The target is the transcriptional regulator HTH-type FeoC domain-containing protein from Turicimonas.

Target sequence: MTLSELKILVQERGQISLKELSLHFGSDESAIEAMMDRWIQKGLVKKVEPTKAQCSGCAFCGDDARFHYEWIGPRVVKFVNK

Starting antibody Fv, numbered sequentially along each chain: VH: EVQLQESGPSLVKPSQTLSLTCSVTGDSSRKNSISWIRKFPGNKLEYMGYINYNGFTYYHPSLKSRISITRDTSKNQYYLQLNSVTTEDTATYYCASNGLDVWGAGTTVTVSS VL: DIVLTQSPATLSVTPGDSVSLSCRASQSVRLLLHWYQQKSHESPRLLIKYADELVSGIPSRFSGSGSGTDFTLSINSVETEDFGMYFCQQHFSLTFTFGGGTKLEIK

The two are predicted to dock like this:
């Protein structure tokens, strides 16, 4: 797992939990947190602490009070070709 | 404790646009992320796409020329639009939370002339 | 797309039997594989997330196992309410996919 792979996955998903990143890459949550600090410092990713109410509508959030990462950098807008 | 419910027409003619609404209720003080899934006759499930709470969308490549997923956050409603439908779009349509852990009841749409 | 192949397509059993349902992925999905039950006239219900994590409120007779490409849903001592369709689903790739389903029916 590289810093670029981590960034690309967060960008593609728009949002993704720390748990799911760990399972996706087979990497410890602490290692992912440390690497994600680079993208937070660059202003491309935001760490969001879920509330219980927000987690009920958040993908891959459990009731385990896990935070997730949100992409806040430039977006790729997907258009329907017509 | 989010509750989801689909609504829209049960019959659509070929070549028309299918439009469905997902209404989100319950603990709705939050930004929601919503997926659309359909189940064909014969029990095949197809993931259609999603919209995240920050407005990011993803569409299944096979549908990306015909599909649009949008929202009105003030009404807590999410919309599916599928253009140029054929009889092969006959299915039960579901909205679900983006993790697919909470599903609406589903709405059956028949495409027939 | 990651293809999920479920087998058998139909499994006929008597209540009290123990059964295993197979899901095979065309490429590794690590642990990002989930199991759903859908009974007639109901929406799908999440049973197992992340290969082996039982969802709160699901009976303990359900369990999941596997990683990578080969996954199993097990039901220990099937009850009459367990009959219906079972689907696996992956979200390793952005294009989420479902298996074709296994119908669990009374013998």
């Amino acid at each position: 797992m590289t810093l670029s792979e981590l960034k690309i996955l967060v960008q593609e998903r728009g949002q993704i939990s720390l748990k799911e990143l760990s399972l996706h890459f087979g990497s410890d949550e602490s290692a992912i947190e440390a690497m994600m600090d680079r993208w937070i410092q660059k202003g491309l990713v935001k760490k969001v602490e879920p509330t219980k109410a927000q987690c009920s509508g958040c993908a891959f959030c459990g009731d385990d009070a896990r935070f997730h990462y949100e992409w806040i950098g430039p977006r790729v807008v997907k258009f329907v070709n017509k | 404790e989010v509750q989801l419910q689909e609504s829209g027409p049960s019959l659509v003619k070929p070549s028309q646009t299918l439009s469905l609404t997902c209404s989100v209720t319950g603990d709705s003080s939050r930004k929601n992320s919503i997926s659309w899934i359909r189940k064909f006759p014969g029990n095949k499930l197809e993931y259609m796409g999603y919209i995240n709470y920050n407005g990011f969308t993803y569409y299944h490549p096979s549908l990306k020329s015909r599909i649009s997923i949008t929202r009105d956050t003030s009404k807590n409603q999410y919309y599916l639009q599928l253009n140029s439908v054929t009889t092969e779009d006959t299915a039960t349509y579901y909205c679900a939370s983006n993790g697919l852990d909470v599903w609406g009841a589903g709405t059956t749409v028949t495409v027939s002339s | 797309d990651i293809v999920l192949t479920q087998s058998p397509a139909t499994l006929s059993v008597t209540p009290g039997d123990s059964v295993s349902l197979s899901c095979r992925a065309s490429q590794s999905v690590r642990l990002l594989l989930h199991w759903y039950q859908q009974k007639s006239h109901e929406s799908p219900r999440l049973l197992i997330k992340y290969a082996d994590e039982l969802v709160s409120g699901i009976p303990s007779r359900f369990s999941g196992s596997g990683s990578g490409t080969d996954f199993t849903l097990s039901i220990n001592s099937v009850e009459t309410e367990d009959f219906g369709m079972y689907f696996c689903q992956q979200h390793f790739s952005l294009t989420f996919t479902f298996g074709g389903g296994t119908k669990l029916e009374i013998k």

Every structure and effect described here comes from a computed prediction of the interface, not from measurement.

## Heavy-chain Y53Q, G55Q and F56H

This CDR-H2 variant is predicted to be neither a better nor a worse binder than the starting design, which remains the template for further mutations. Heavy-chain Q53 keeps the tyrosine's hydrogen bond to target E70 but loses its packing on target Q15, and heavy-chain Q55 finds no partner. The histidine hydrogen-bonds to the backbone of target E12, where phenylalanine only packed, so gains and losses may cancel.

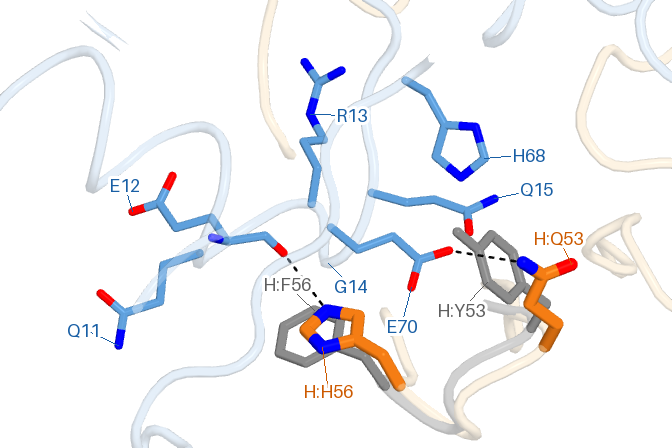
Heavy-chain F56H and Y53Q near target E12, Q15 and E70, with old side chains gray, new ones orange and target residues blue. In every panel, a dashed line is a polar contact in that particular model; the text counts only contacts that most of the models share.

## Heavy-chain F56H and D101K, light-chain R30K

The predicted interface with these three mutations is better than the template's, and this variant becomes the template. In CDR-H3, K101 forms a salt bridge with target D63, which aspartate could not do. The pose shifts and heavy-chain H56 rests against target R75, while K30 in CDR-L1 keeps a hydrogen bond to the backbone of target H24 but loses arginine's packing. No single mutation can take the credit.

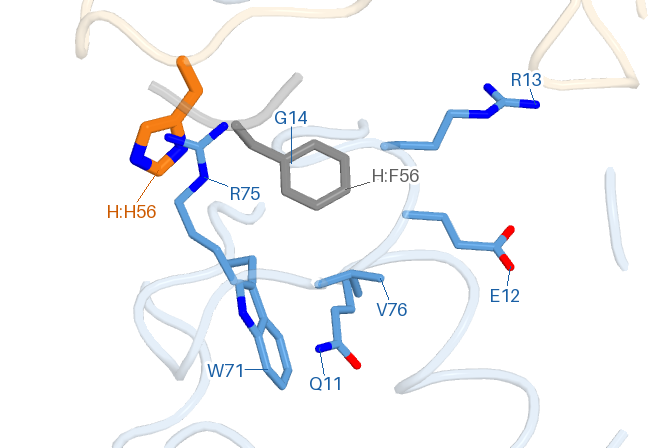
Heavy-chain F56H near target E12, W71 and R75.

## Heavy-chain G99D

With G99D in CDR-H3, the antibody is expected to bind as before, and the template stays. Glycine's backbone hydrogen bond to target A59 disappears, perhaps offset as the pose shifts and light-chain F96 meets target R13.

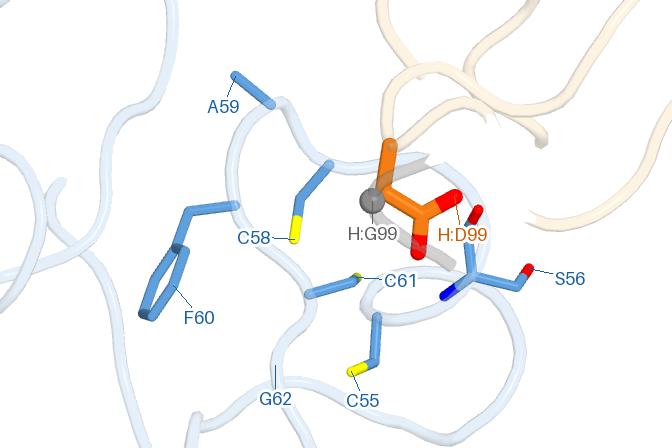
Heavy-chain G99D beside target C58 and A59.

## Heavy-chain R30N

The R30N variant looks, in the model, no better or worse than the template and is set aside. This CDR-H1 arginine only grazes target Q54, so there seems little to lose by shortening it.

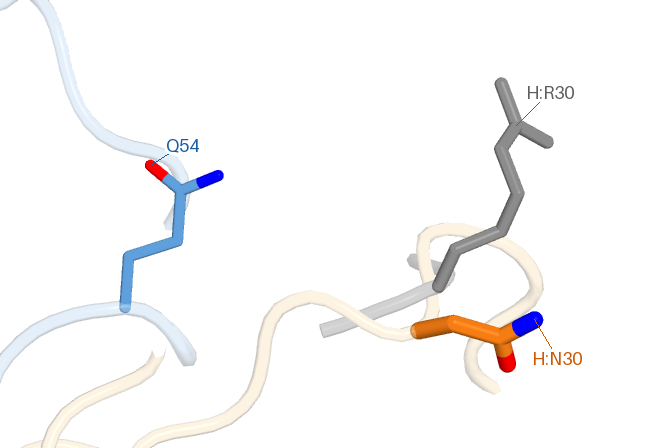
Heavy-chain R30N near target Q54.

## Heavy-chain G99I and K101Y

The computed interface for this CDR-H3 pair is far worse than the template's. The backbone bond to target A59 and the salt bridge to target D63 both vanish, neither new residue finds a partner, and the pose shifts. Since aspartate is tolerated at 99, glycine itself seems dispensable. Branched isoleucine, bulky tyrosine or their combination may distort the loop.

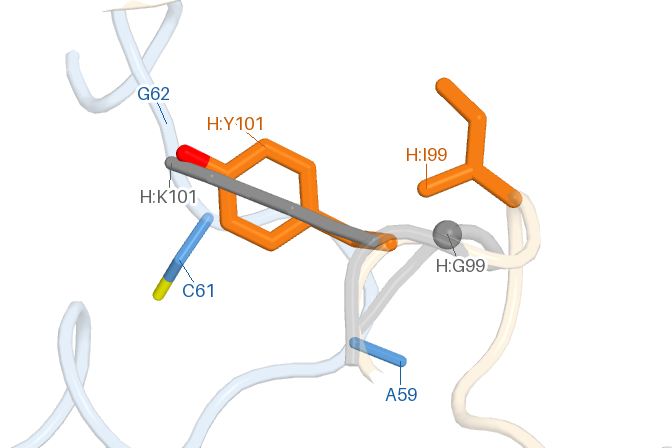
Heavy-chain G99I and K101Y near target A59, C61 and G62, with the old binder laid onto the new pose.

## Heavy-chain K101A

With K101A, predicted binding is about unchanged, and the template keeps lysine. Alanine gives up the salt bridge to target D63, so that bridge appears to add little. If D101K helped earlier, it may have done so by removing a negative charge near an acidic target residue.

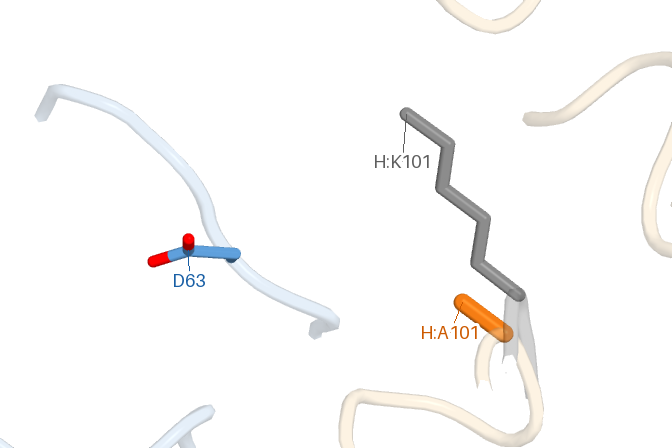
Heavy-chain K101A near target D63.

## Heavy-chain S29E and N52L

This variant is predicted to be a better binder than the template and replaces it. In CDR-H2, leucine trades asparagine's hydrogen bonds to target Q15 and A59 for packing across target G14 and Q15, suggesting that a nonpolar side chain suits this patch. E29 in CDR-H1 merely brushes target Q54, though its contribution cannot be separated.

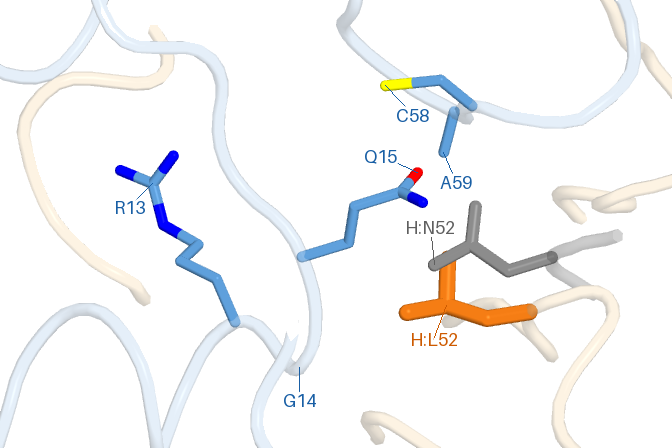
Heavy-chain N52L beside target G14, Q15 and A59.

## Heavy-chain Y50N and L52P, light-chain F92I

The modelled interface for this trio is far worse than the template's. Heavy-chain Y50 and light-chain F92, in CDR-L3, both hydrogen-bond with target R13, and their replacements do not. Packing on target G14, Q15 and H24 also fades as the pose shifts. Proline may additionally bend CDR-H2, but no one mutation can be blamed.

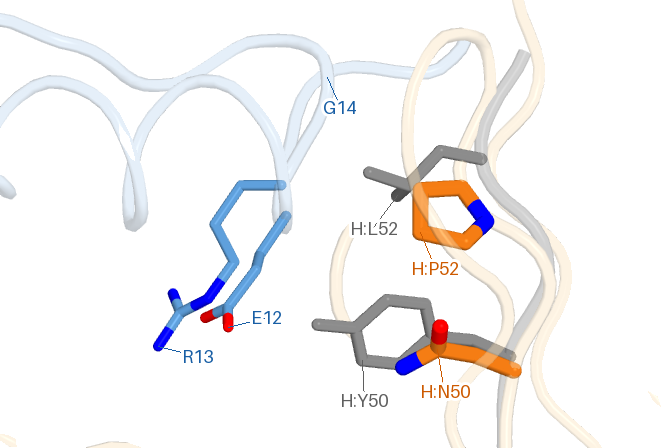
Heavy-chain L52P and Y50N near target E12, R13 and G14, with the old binder laid onto the new pose.

## Heavy-chain L52N and K101D, light-chain K30R

With these three starting residues restored, the antibody is expected to bind more loosely than the template. Heavy-chain D101 sits close to target D63, where like charges probably repel, and heavy-chain N52 no longer covers target G14. Light-chain R30 regains packing on target H24 and F25, apparently without making up the difference.

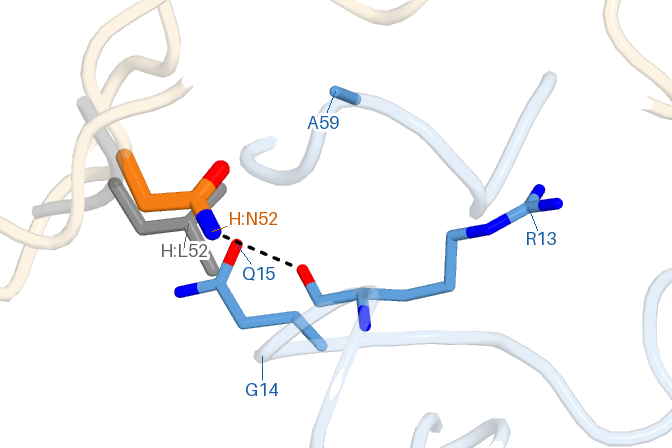
Heavy-chain L52N beside target R13, G14 and Q15.

## Heavy-chain N32S and Y59D, light-chain E53R

This variant looks level with the template in predicted binding and is not kept. Heavy-chain S32 loses a hydrogen bond to target S56, while heavy-chain position 59 has no lasting contact either way. In CDR-L2, E53R removes both a salt bridge to target K19 and a like-charge approach to target D64, changes that may balance.

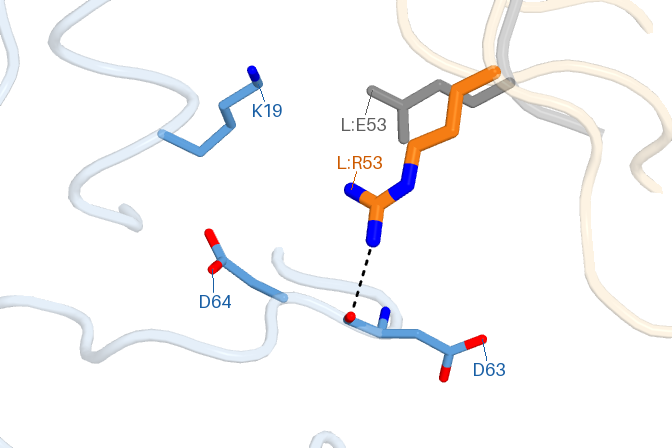
Light-chain E53R near target K19, D63 and D64.

## Heavy-chain Y50T and K101Y

The predicted interface for this pair is worse than the template's. The short threonine loses the hydrogen bond to the backbone of target R13, and heavy-chain Y101 exchanges the salt bridge for contact with target F60. In the shifted pose, heavy-chain L52 leaves target G14 and Q15. Both variants lacking heavy-chain Y50 fare poorly, but so do both carrying K101Y, so the cause stays open.

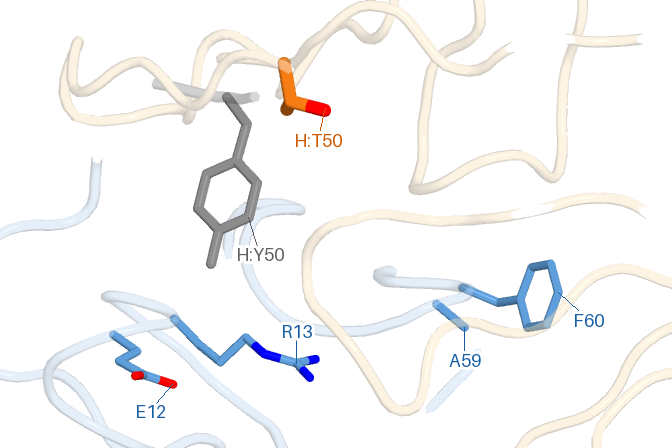
Heavy-chain Y50T near target E12, R13 and F60.

## Light-chain T95P

With T95P in CDR-L3, the antibody is predicted to bind more tightly, and this becomes the template. Neither residue makes lasting contact with the target, so the effect is presumably indirect. Proline is common here in kappa light chains and may hold the loop in a favorable shape. Heavy-chain K101 and light-chain K49 now press against target F60, although some contacts elsewhere are lost.

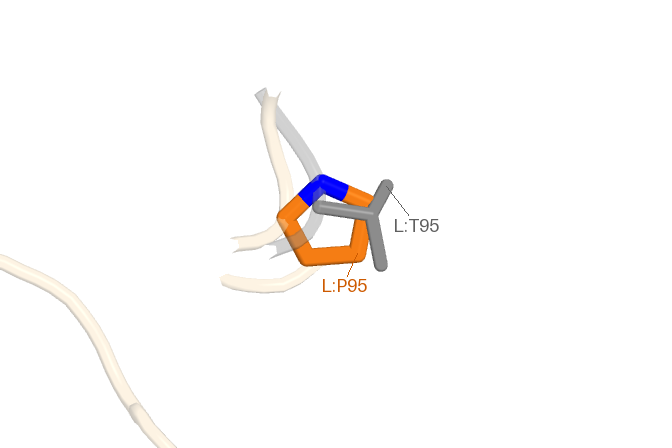
Light-chain T95P, with the old binder laid onto the new pose and no target residue close enough to draw.

## Heavy-chain N98R

The N98R variant is modelled as neither a better nor a worse binder, and the template stands. The longer CDR-H3 side chain reaches target K52, but that pairs two positive residues, and heavy-chain K101 loses contact with target F60. Either could offset the added packing.

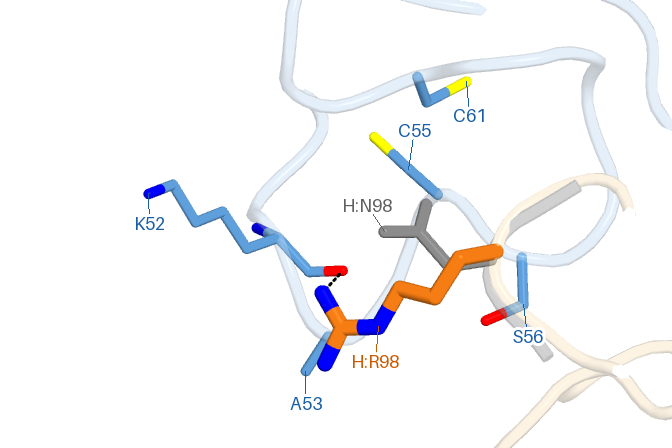
Heavy-chain N98R near target K52, C55 and C61.

## Light-chain Y50K

The computed interface for Y50K is far worse than the template's. This CDR-L2 tyrosine lies against target K19, L23, A59 and F60. Lysine lacks the broad ring and would bring positive charge near target K19. The variant cannot be placed on the target with confidence, so this explanation is inferred from the template alone.

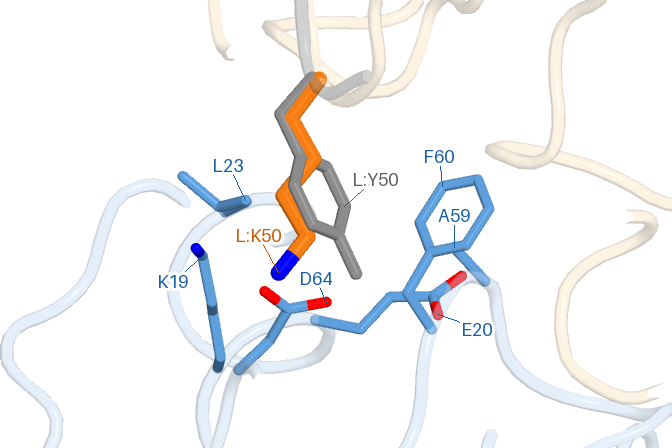
Light-chain Y50K laid onto the earlier pose, near target K19, L23, A59 and F60.

## Light-chain L31R and F96Y

With both mutations, the antibody is expected to bind as before, and neither is kept. In CDR-L1, R31 loses most of leucine's contact with target L23. In CDR-L3, Y96 stays against target R13 and adds a hydrogen bond to it.

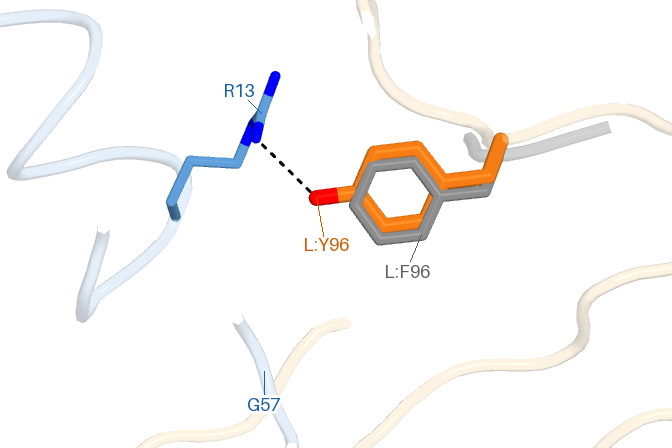
Light-chain F96Y near target R13 and G57.

## Light-chain L31R

On its own, L31R looks equivalent to the template in predicted binding and is left behind. Contact with target L23 again thins, while heavy-chain S33 and N98 gain contacts elsewhere. The leucine appears dispensable.

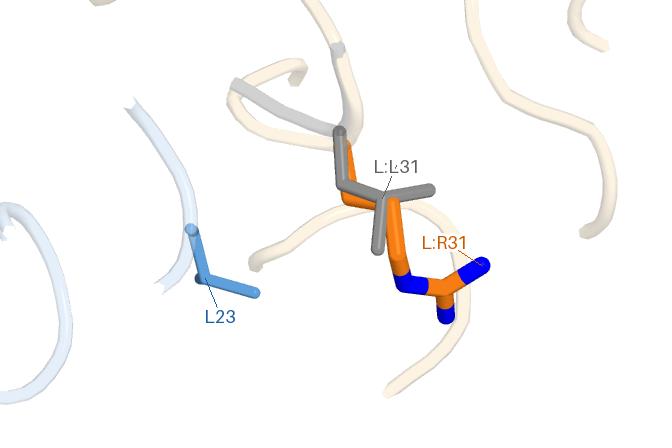
Light-chain L31R beside target L23.

## Light-chain F96Y

The predicted interface for F96Y alone is about equal to that of the template, which keeps phenylalanine. Both rings lie against target R13. Tyrosine's extra hydrogen bond may only repay the cost of taking its hydroxyl out of water.

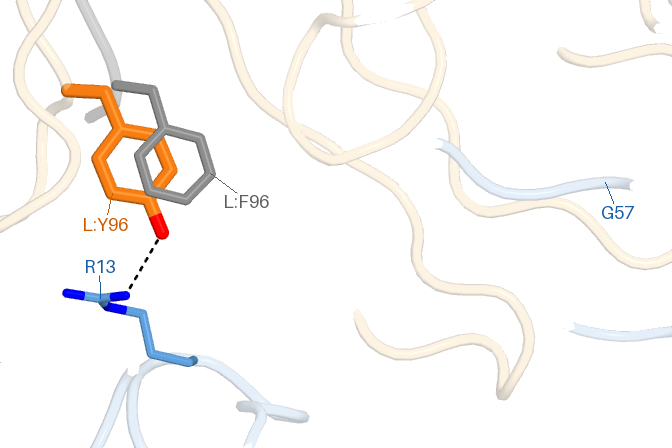
Light-chain F96Y beside target R13 and G57.

## Heavy-chain N98Y, light-chain L31R

With this pair, modelled binding stays about the same, and the template is unchanged. Heavy-chain Y98 only skims target Q15, and light-chain R31 leaves target L23. The pose shifts and sheds some packing on target A59 and F60. The contacts do not explain why this costs so little.

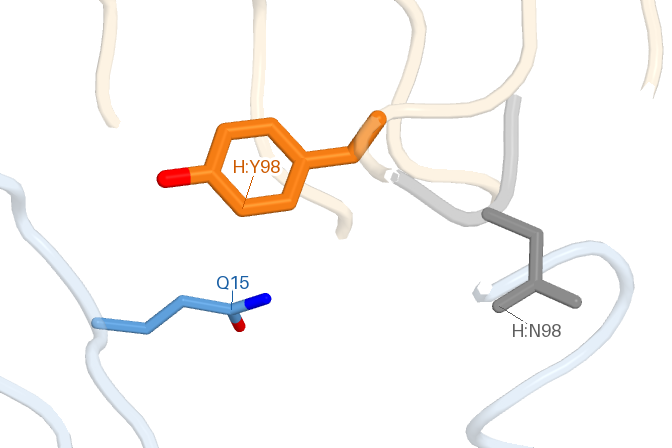
Heavy-chain N98Y near target Q15, with the old binder laid onto the new pose.

## The final design and what the target wants

The best design carries heavy-chain S29E, N52L, F56H and D101K with light-chain R30K and T95P. It is predicted to bind far better than the start, with a confidently modelled interface.

Final sequence: VH: EVQLQESGPSLVKPSQTLSLTCSVTGDSERKNSISWIRKFPGNKLEYMGYILYNGHTYYHPSLKSRISITRDTSKNQYYLQLNSVTTEDTATYYCASNGLKVWGAGTTVTVSS VL: DIVLTQSPATLSVTPGDSVSLSCRASQSVKLLLHWYQQKSHESPRLLIKYADELVSGIPSRFSGSGSGTDFTLSINSVETEDFGMYFCQQHFSLPFTFGGGTKLEIK

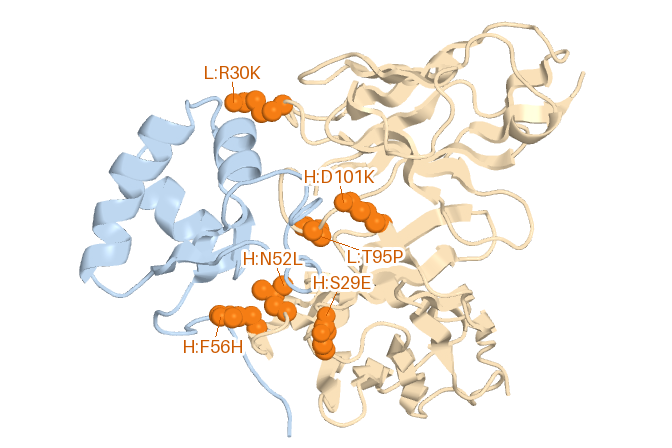
The final complex, with the target pale blue, the binder pale orange and side chains that differ from the start as orange spheres.

The predictions most clearly favor two light-chain residues, each tested alone: tyrosine at 50, spanning target K19, L23, A59 and F60, and proline at 95, probably shaping CDR-L3. Light-chain H34, L46 and K49 also surround target F60, while light-chain H91, F92, L94 and F96 gather around target R13.

In the heavy chain, where the evidence comes mostly from combined mutations, the predictions favor tyrosine at 50 to reach the backbone of target R13, leucine at 52 to cover target G14 and Q15, and lysine or alanine at 101 near target D63. Heavy-chain positions 30 and 98 and light-chain positions 31 and 96 tolerate the substitutions tried, without gain.

The predictions argue against lysine at light-chain 50, and against combinations that shorten heavy-chain Y50, put aspartate or tyrosine at heavy-chain 101, or include heavy-chain L52P, heavy-chain G99I or light-chain F92I.